Scientist: We start with a nanobody against a DUF1275 domain-containing protein from leotiomyceta.

The target sequence is: MRDESHLRNILLPHKCHLMASRLSHLGDAISLLIAGLYTVAGQAHFTDRLTPDLASNIETMTQNTYVAFGGLGMNYAPFKQFLGAFDLGAAILLWRRPTRRAGLLTAVIGFGGGLYGQISTGKDITQVAAFLGLALVGLLCSR

The starting nanobody is: EVQLVESGGGVVQPGGSLRLSCVASRIDFSLIAMAWYRQTPGNQRDWLATIAKNGVAAYADSVKGRFTVSRDNAKNTVYLQMNSLRPEDTALYYCRDQNYGYWGQGTLVTVSS

Predicted structure:
Amino acid sequence: MRDESHLRNILLPHKCHLMASRLSHLGDAISLLIAGLYTVAGQAHFTDRLTPDLASNIETMTQNTYVAFGGLGMNYAPFKQFLGAFDLGAAILLWRRPTRRAGLLTAVIGFGGGLYGQISTGKDITQVAAFLGLALVGLLCSR
Amino acid sequence: EVQLVESGGGVVQPGGSLRLSCVASRIDFSLIAMAWYRQTPGNQRDWLATIAKNGVAAYADSVKGRFTVSRDNAKNTVYLQMNSLRPEDTALYYCRDQNYGYWGQGTLVTVSS
Repeated sequence: MRDESHLRNILLPHKCHLMASRLSHLGDAISLLIAGLYTVAGQAHFTDRLTPDLASNIETMTQNTYVAFGGLGMNYAPFKQFLGAFDLGAAILLWRRPTRRAGLLTAVIGFGGGLYGQISTGKDITQVAAFLGLALVGLLCSR
Repeated sequence: EVQLVESGGGVVQPGGSLRLSCVASRIDFSLIAMAWYRQTPGNQRDWLATIAKNGVAAYADSVKGRFTVSRDNAKNTVYLQMNSLRPEDTALYYCRDQNYGYWGQGTLVTVSS
């Protein structure tokens, strides 16, 4: 065994506890942010009354995603409902502490799918790539 | 400034066919998705079809099987072939750039005997 390893075990346990606590709080903060995003995006699949500009943008993204994935064999109306339910389901998982890791994984899948849809249609990917990165950081911070 | 100009609208009998065109200028047409929408008075614009930059297309449930979208990137043009037209298809038809959100001014289609 290395002498550095022994010293690390004495000195690092306190810093490891503080780092783990800060990473857990960061993971929780990221999860709640993404939960808010998915809540607002999820409702926008079903109604344009609360966020009409967002609902219009989400509808365009849904149409592009539908083209990119061949609708997963669905008609458009069921596909749109599926994406809305997916978003709200992810939001629920992220809001609840016991399911946050599952929610973050779900969000990575959702942002990844969104990224593919944007690449396929030539739309700017900066925002969805940033959110995918944030979800990945959150997943790494969660235990 | 980006311009999208629709043409090909007119009056047609039920069961007839019509082909709409939309010419895009001042935009990198080969890199964007294009869509067709329609609007009746007092209603929101309804999505009809989207065509990706590679030519893959998808359709709203109400027009699937009757309408076909296509594109000619050399002419910066997207087309909507409308078959088996019904009086319910009477509307103002718009093309739209799905990437930046620009709209055309629309072309009127009237399906009437």

How does it sit?

Colleague: It lies across a mostly helical surface. Numbering each chain sequentially, with no antibody scheme, binder W47, T50 and A58 pack around target Q63, Y66, V67 and Y76, while framework D61 and K64 hydrogen-bond around target N75 and Y76. In CDR3, R96 bonds to target T60, Q98 to target Q63, and N99 to the target backbone from T121 to K123. CDR1's A33 also meets target T121. All structures and outcomes here are computed predictions, with no binding measured.

Scientist: What does the first trial, A58P in CDR2, do to this template?

Colleague: The predicted effect is strongly negative. Alanine packs against target Y66 and V67, but with proline no reliable pose emerges. Its ring may distort the backbone supporting that contact.

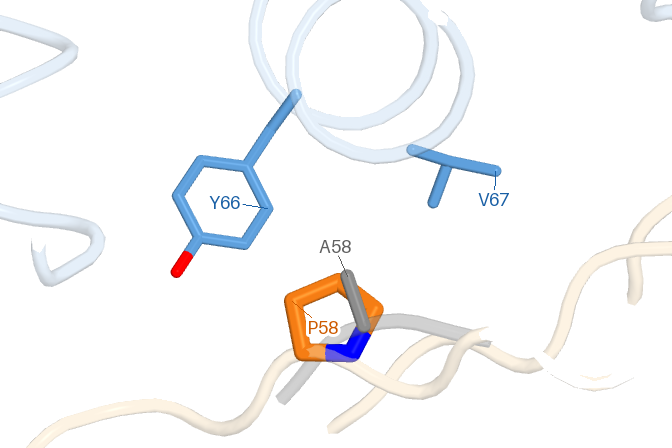
A58P beside target Y66 and V67, with the old side chain gray, the new one orange and target residues blue. Throughout, dashed lines are the polar contacts of just the one model drawn; only those that persist from model to model count as bonds in the text.

Scientist: What about I32L in CDR1, with T50S and Y59F in CDR2?

Colleague: That variant is predicted to bind more weakly, and its placement is uncertain. Binder I32 and Y59 only graze the target, whereas T50 packs against target V67. Losing threonine's methyl group could matter, but the changes aren't separated.

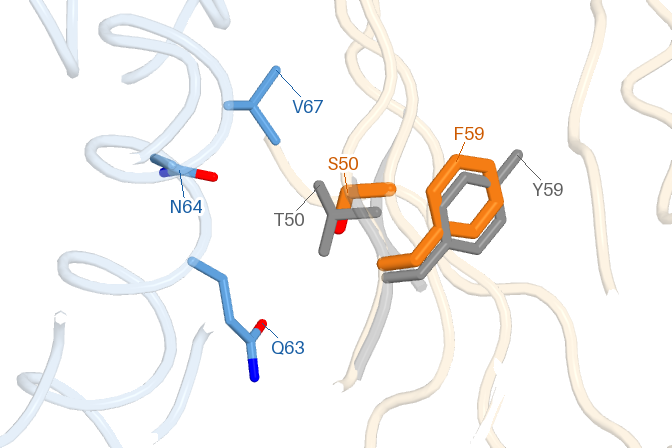
T50S and Y59F, with target Q63, N64 and V67.

Scientist: And V56F and Y59M in CDR2, with Q98S in CDR3?

Colleague: The predicted effect is negative. Binder positions 56 and 59 stay peripheral. The shorter serine loses glutamine's bond to target Q63 and its packing on target T60, and binder N99 loses a bond to target K123. Those losses may explain it.

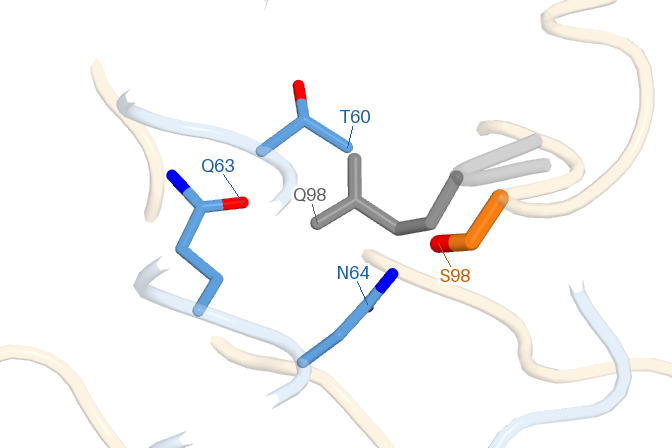
Q98S, with target T60, Q63 and N64.

Scientist: Suppose the only change is Q98L?

Colleague: It is predicted to bind far more weakly, with no dependable pose. Leucine is similar in size to glutamine but cannot replace its hydrogen bond to target Q63, suggesting this spot needs polarity.

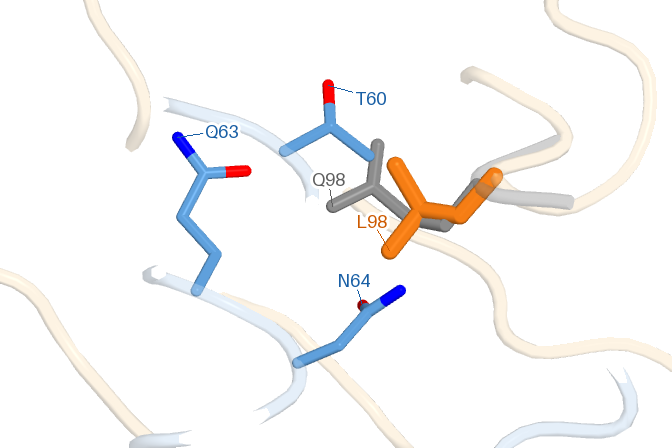
Q98L laid onto the template's pose, with target T60, Q63 and N64.

Scientist: How do I32V, V56I and Y59F fare?

Colleague: Predicted binding is essentially unchanged, so the template stays. Before and after these conservative swaps, the three positions only brush target T121, V67, and Y66 and Y76, respectively.

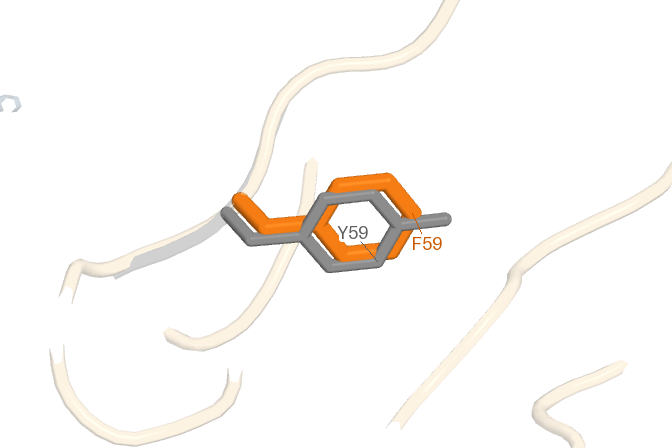
Y59F, with no target residue close enough to draw.

Scientist: What if A33F and V56G accompany Q98L?

Colleague: The predicted effect is strongly negative, and no convincing pose forms. Phenylalanine might crowd target T121, where alanine packs and makes a backbone bond, while glycine removes only a marginal contact. But Q98L alone already does comparable harm, so we can't blame the others.

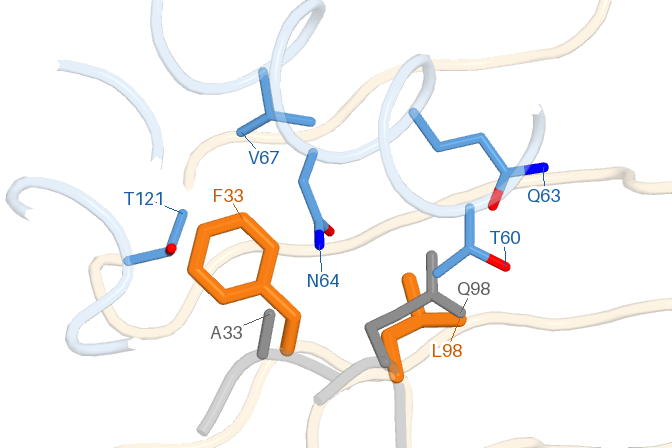
Q98L and A33F, with target T60, Q63, N64, V67 and T121.

Scientist: What does R96W do in CDR3?

Colleague: The nanobody is predicted to bind much more weakly. Arginine bonds to target T60, but the tryptophan variant has no trustworthy placement. A broad, rigid ring probably fits poorly where a flexible, charged chain sits.

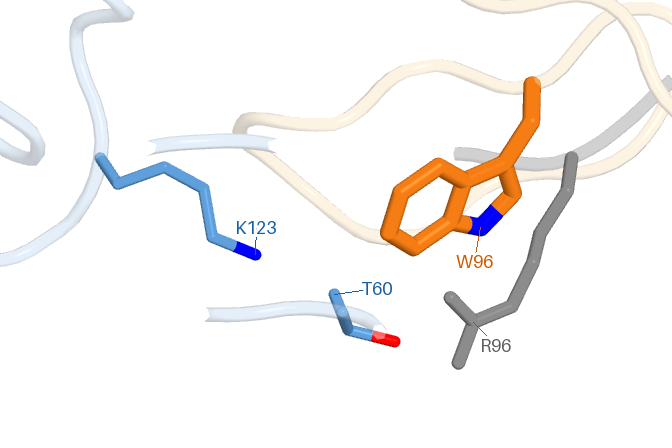
R96W, with target T60 and K123.

Scientist: And L31H in CDR1?

Colleague: The predicted effect is neutral, and we keep leucine. Either residue only skims target T121 and G122, so histidine's polar ring gains no steady partner.

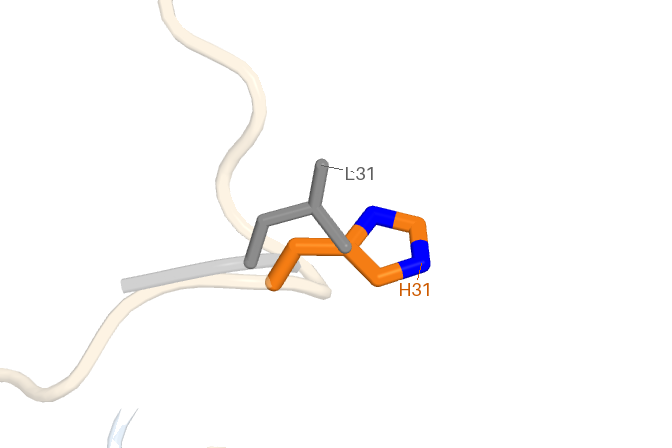
L31H, with no target residue near enough to show.

Scientist: What happens with Y59G?

Colleague: The predicted effect is positive, and this becomes the template. Both residues make only faint contact with target Y66 and Y76, so the contacts don't explain the gain.

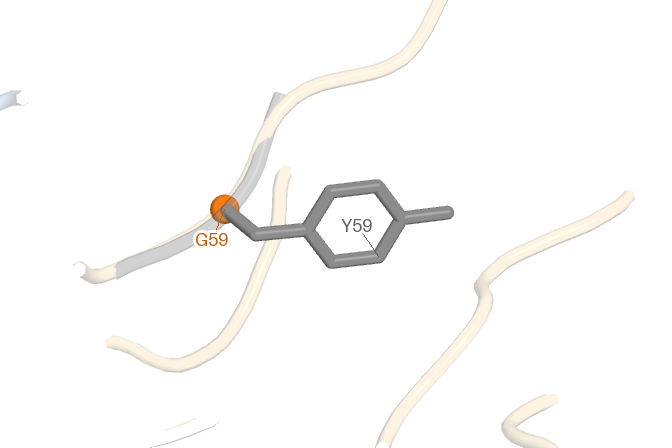
Y59G, with no target residue within drawing range.

Scientist: From there, what about K53N and G59L in CDR2, with R96N?

Colleague: This combination is predicted to bind more weakly. Binder positions 53 and 59 remain marginal, while the short N96 loses arginine's bond to target T60. Binder Q98 trades its bond to target Q63 for a backbone bond to target K123, which binder N99 loses. The altered CDR3 contacts may contribute, as may giving up G59.

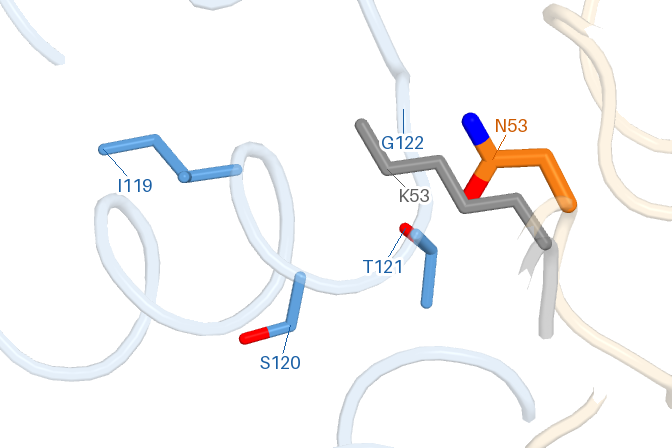
K53N, with target I119, S120, T121 and G122.

Scientist: How about L31G, with A52H and K53R in CDR2?

Colleague: The predicted effect is positive, and all three enter the template. Where alanine makes scant contact, H52 packs against target N64, V67, A68, S120 and T121 and bonds to the N64 backbone. R53, replacing a loosely engaged lysine, bonds to the target's I119 backbone and packs on G122. G31 stays peripheral.

Binder Q98 also gains a bond to target N64, though binder A33 and N99 lose bonds along target T121 to K123. The fuller CDR2 contact plausibly outweighs that, but no change earns the credit alone.

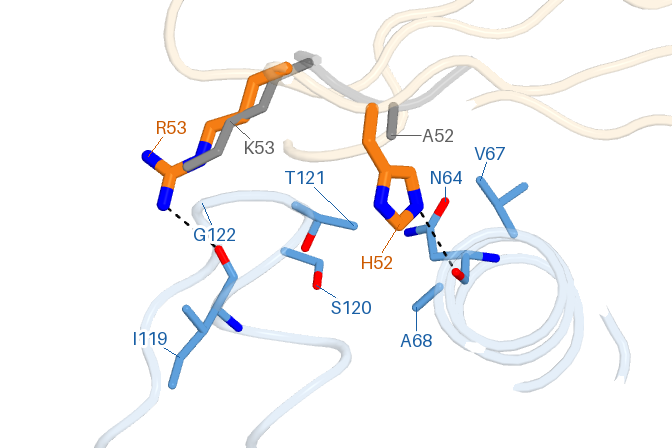
A52H and K53R, with target N64, V67, A68, I119, S120, T121 and G122.

Scientist: What do V56K, R96K and Q98D do together?

Colleague: That design is predicted to bind more tightly and becomes the template. Valine only grazes target V67, but the longer K56 bonds to target Y116 and the A68 backbone. K96 gives up the bond to target T60. D98 drops the contacts with target T60 and Q63, keeps a bond to N64 and adds a backbone bond to K123. Binder H52 now bonds to target S120 and to N64's side chain instead of its backbone. The new polar network seems to repay the losses.

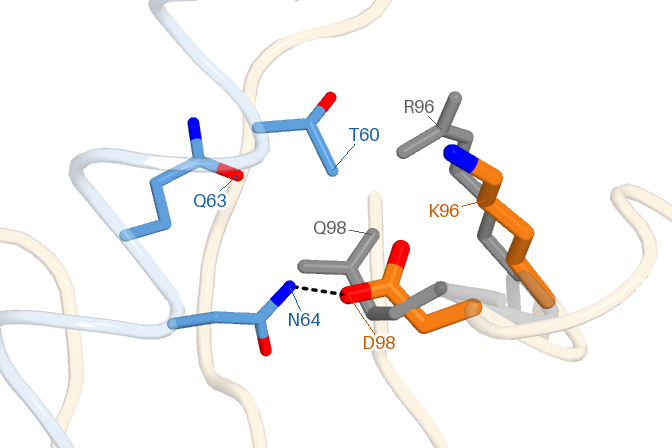
Q98D and R96K, with target T60, Q63 and N64.

Scientist: And R53Q, D98S and N99S?

Colleague: Here the predicted effect is negative. Glutamine loses arginine's bond to target I119 and its packing on G122. S98 still bonds to target N64 but no longer to K123, while S99 keeps the bond to target T121 without packing on K123. Binder H52 also lets go of target S120. The hold on this stretch appears to loosen.

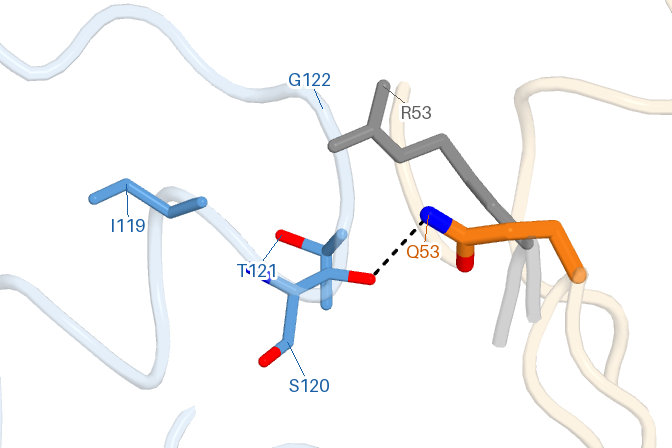
R53Q, with target I119, S120, T121 and G122.

Scientist: What about T50W, H52M and A57V, all in CDR2?

Colleague: They are predicted to make it bind far more weakly, leaving no credible pose. Methionine cannot reproduce histidine's bonds to target N64 and S120, and tryptophan may be too bulky for threonine's place against target V67. Binder A57 has little contact to lose.

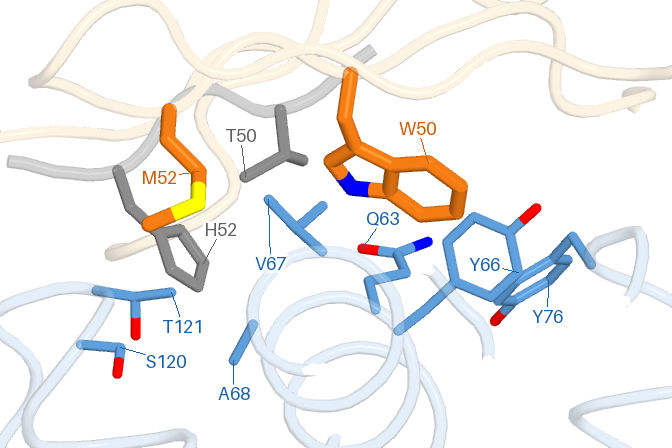
H52M and T50W, with target Q63, Y66, V67, A68, Y76, S120 and T121.

Scientist: And H52D with A57V and A58V?

Colleague: The predicted effect is strongly negative, with the pose unresolved. Aspartate is polar but lacks the ring that packs between target N64 and S120. Valine at binder position 58 may also crowd target Y66 and V67, though their shares of the loss are unknown.

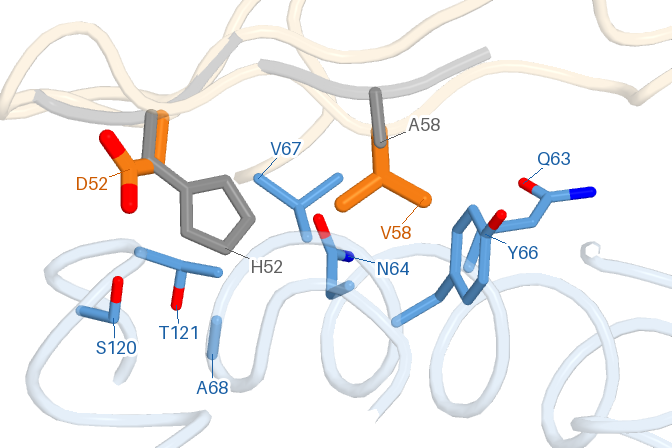
H52D and A58V laid onto the template's pose, with target Q63, N64, Y66, V67, A68, S120 and T121.

Scientist: How does the trial with R53G, K56A and A58T go?

Colleague: It is predicted to bind much more weakly, without a reliable placement. Glycine and alanine remove the side chains bonding to target I119, A68 and Y116, and threonine adds bulk beside target Y66 and V67. Any of these could contribute.

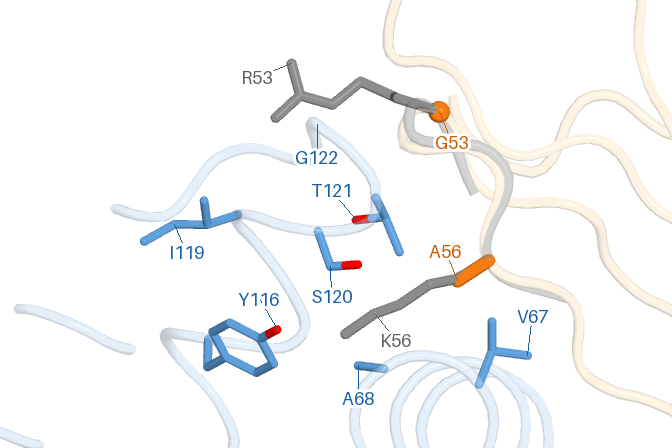
R53G and K56A laid onto the template's pose, with target V67, A68, Y116, I119, S120, T121 and G122.

Scientist: What if G31L, H52A and R53K restore those starting residues?

Colleague: The predicted effect is strongly negative. L31 remains marginal, A52 keeps only the packing on target T121, and K53 packs on target G122 without bonding to I119. Binder N99 regains a bond to target G122, but binder K56 loses its bond to target Y116, and D98 its bond to N64. This suggests the CDR2 residues also support their neighbors' contacts.

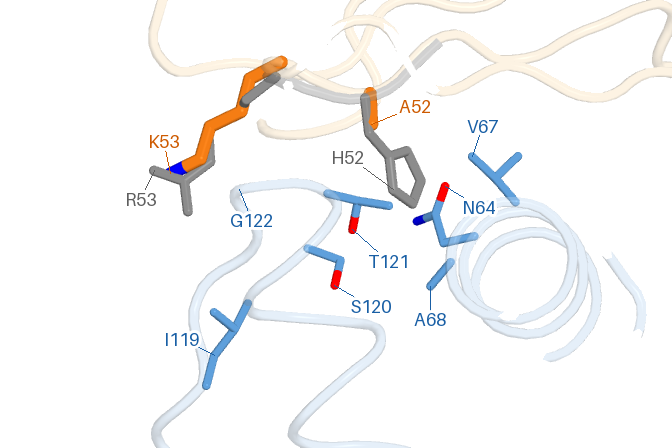
H52A and R53K, with target N64, V67, A68, I119, S120, T121 and G122.

Scientist: Which design comes out best overall?

Colleague: The one carrying L31G, A52H, K53R, V56K, Y59G, R96K and Q98D. It is predicted to bind far more tightly than the start, with moderate confidence in its interface.

Its sequence is: EVQLVESGGGVVQPGGSLRLSCVASRIDFSGIAMAWYRQTPGNQRDWLATIHRNGKAAGADSVKGRFTVSRDNAKNTVYLQMNSLRPEDTALYYCKDDNYGYWGQGTLVTVSS

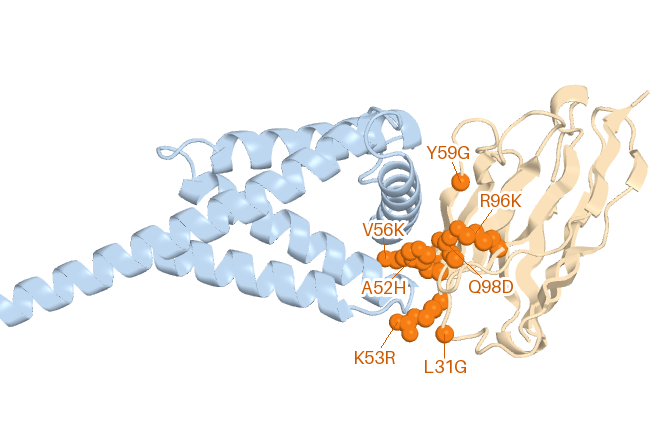
The whole final complex, target pale blue and binder pale orange, with side chains that differ from the start as orange spheres.

Scientist: So what does this target want from a binder?

Colleague: The predictions favor a CDR2 bridging target N64 to A68 and Y116 to G122. That means a hydrogen-bonding ring at binder position 52 and long donors such as R53 and K56, although their support comes from grouped changes. In CDR3, they favor polar D98 and N99 against target N64 and T121 to K123. Compact A33, T50 and A58 supply close packing, and the framework's W47, D61 and K64, never varied, hold the target around N75 and Y76. Glycine is favored at binder position 59, for unclear reasons.

The clearest things to avoid are proline at binder position 58, tryptophan at 96 and leucine at 98. Less certainly, the predictions disfavor added bulk at 50 and 58, losing histidine at 52, or shortening 53 and 56.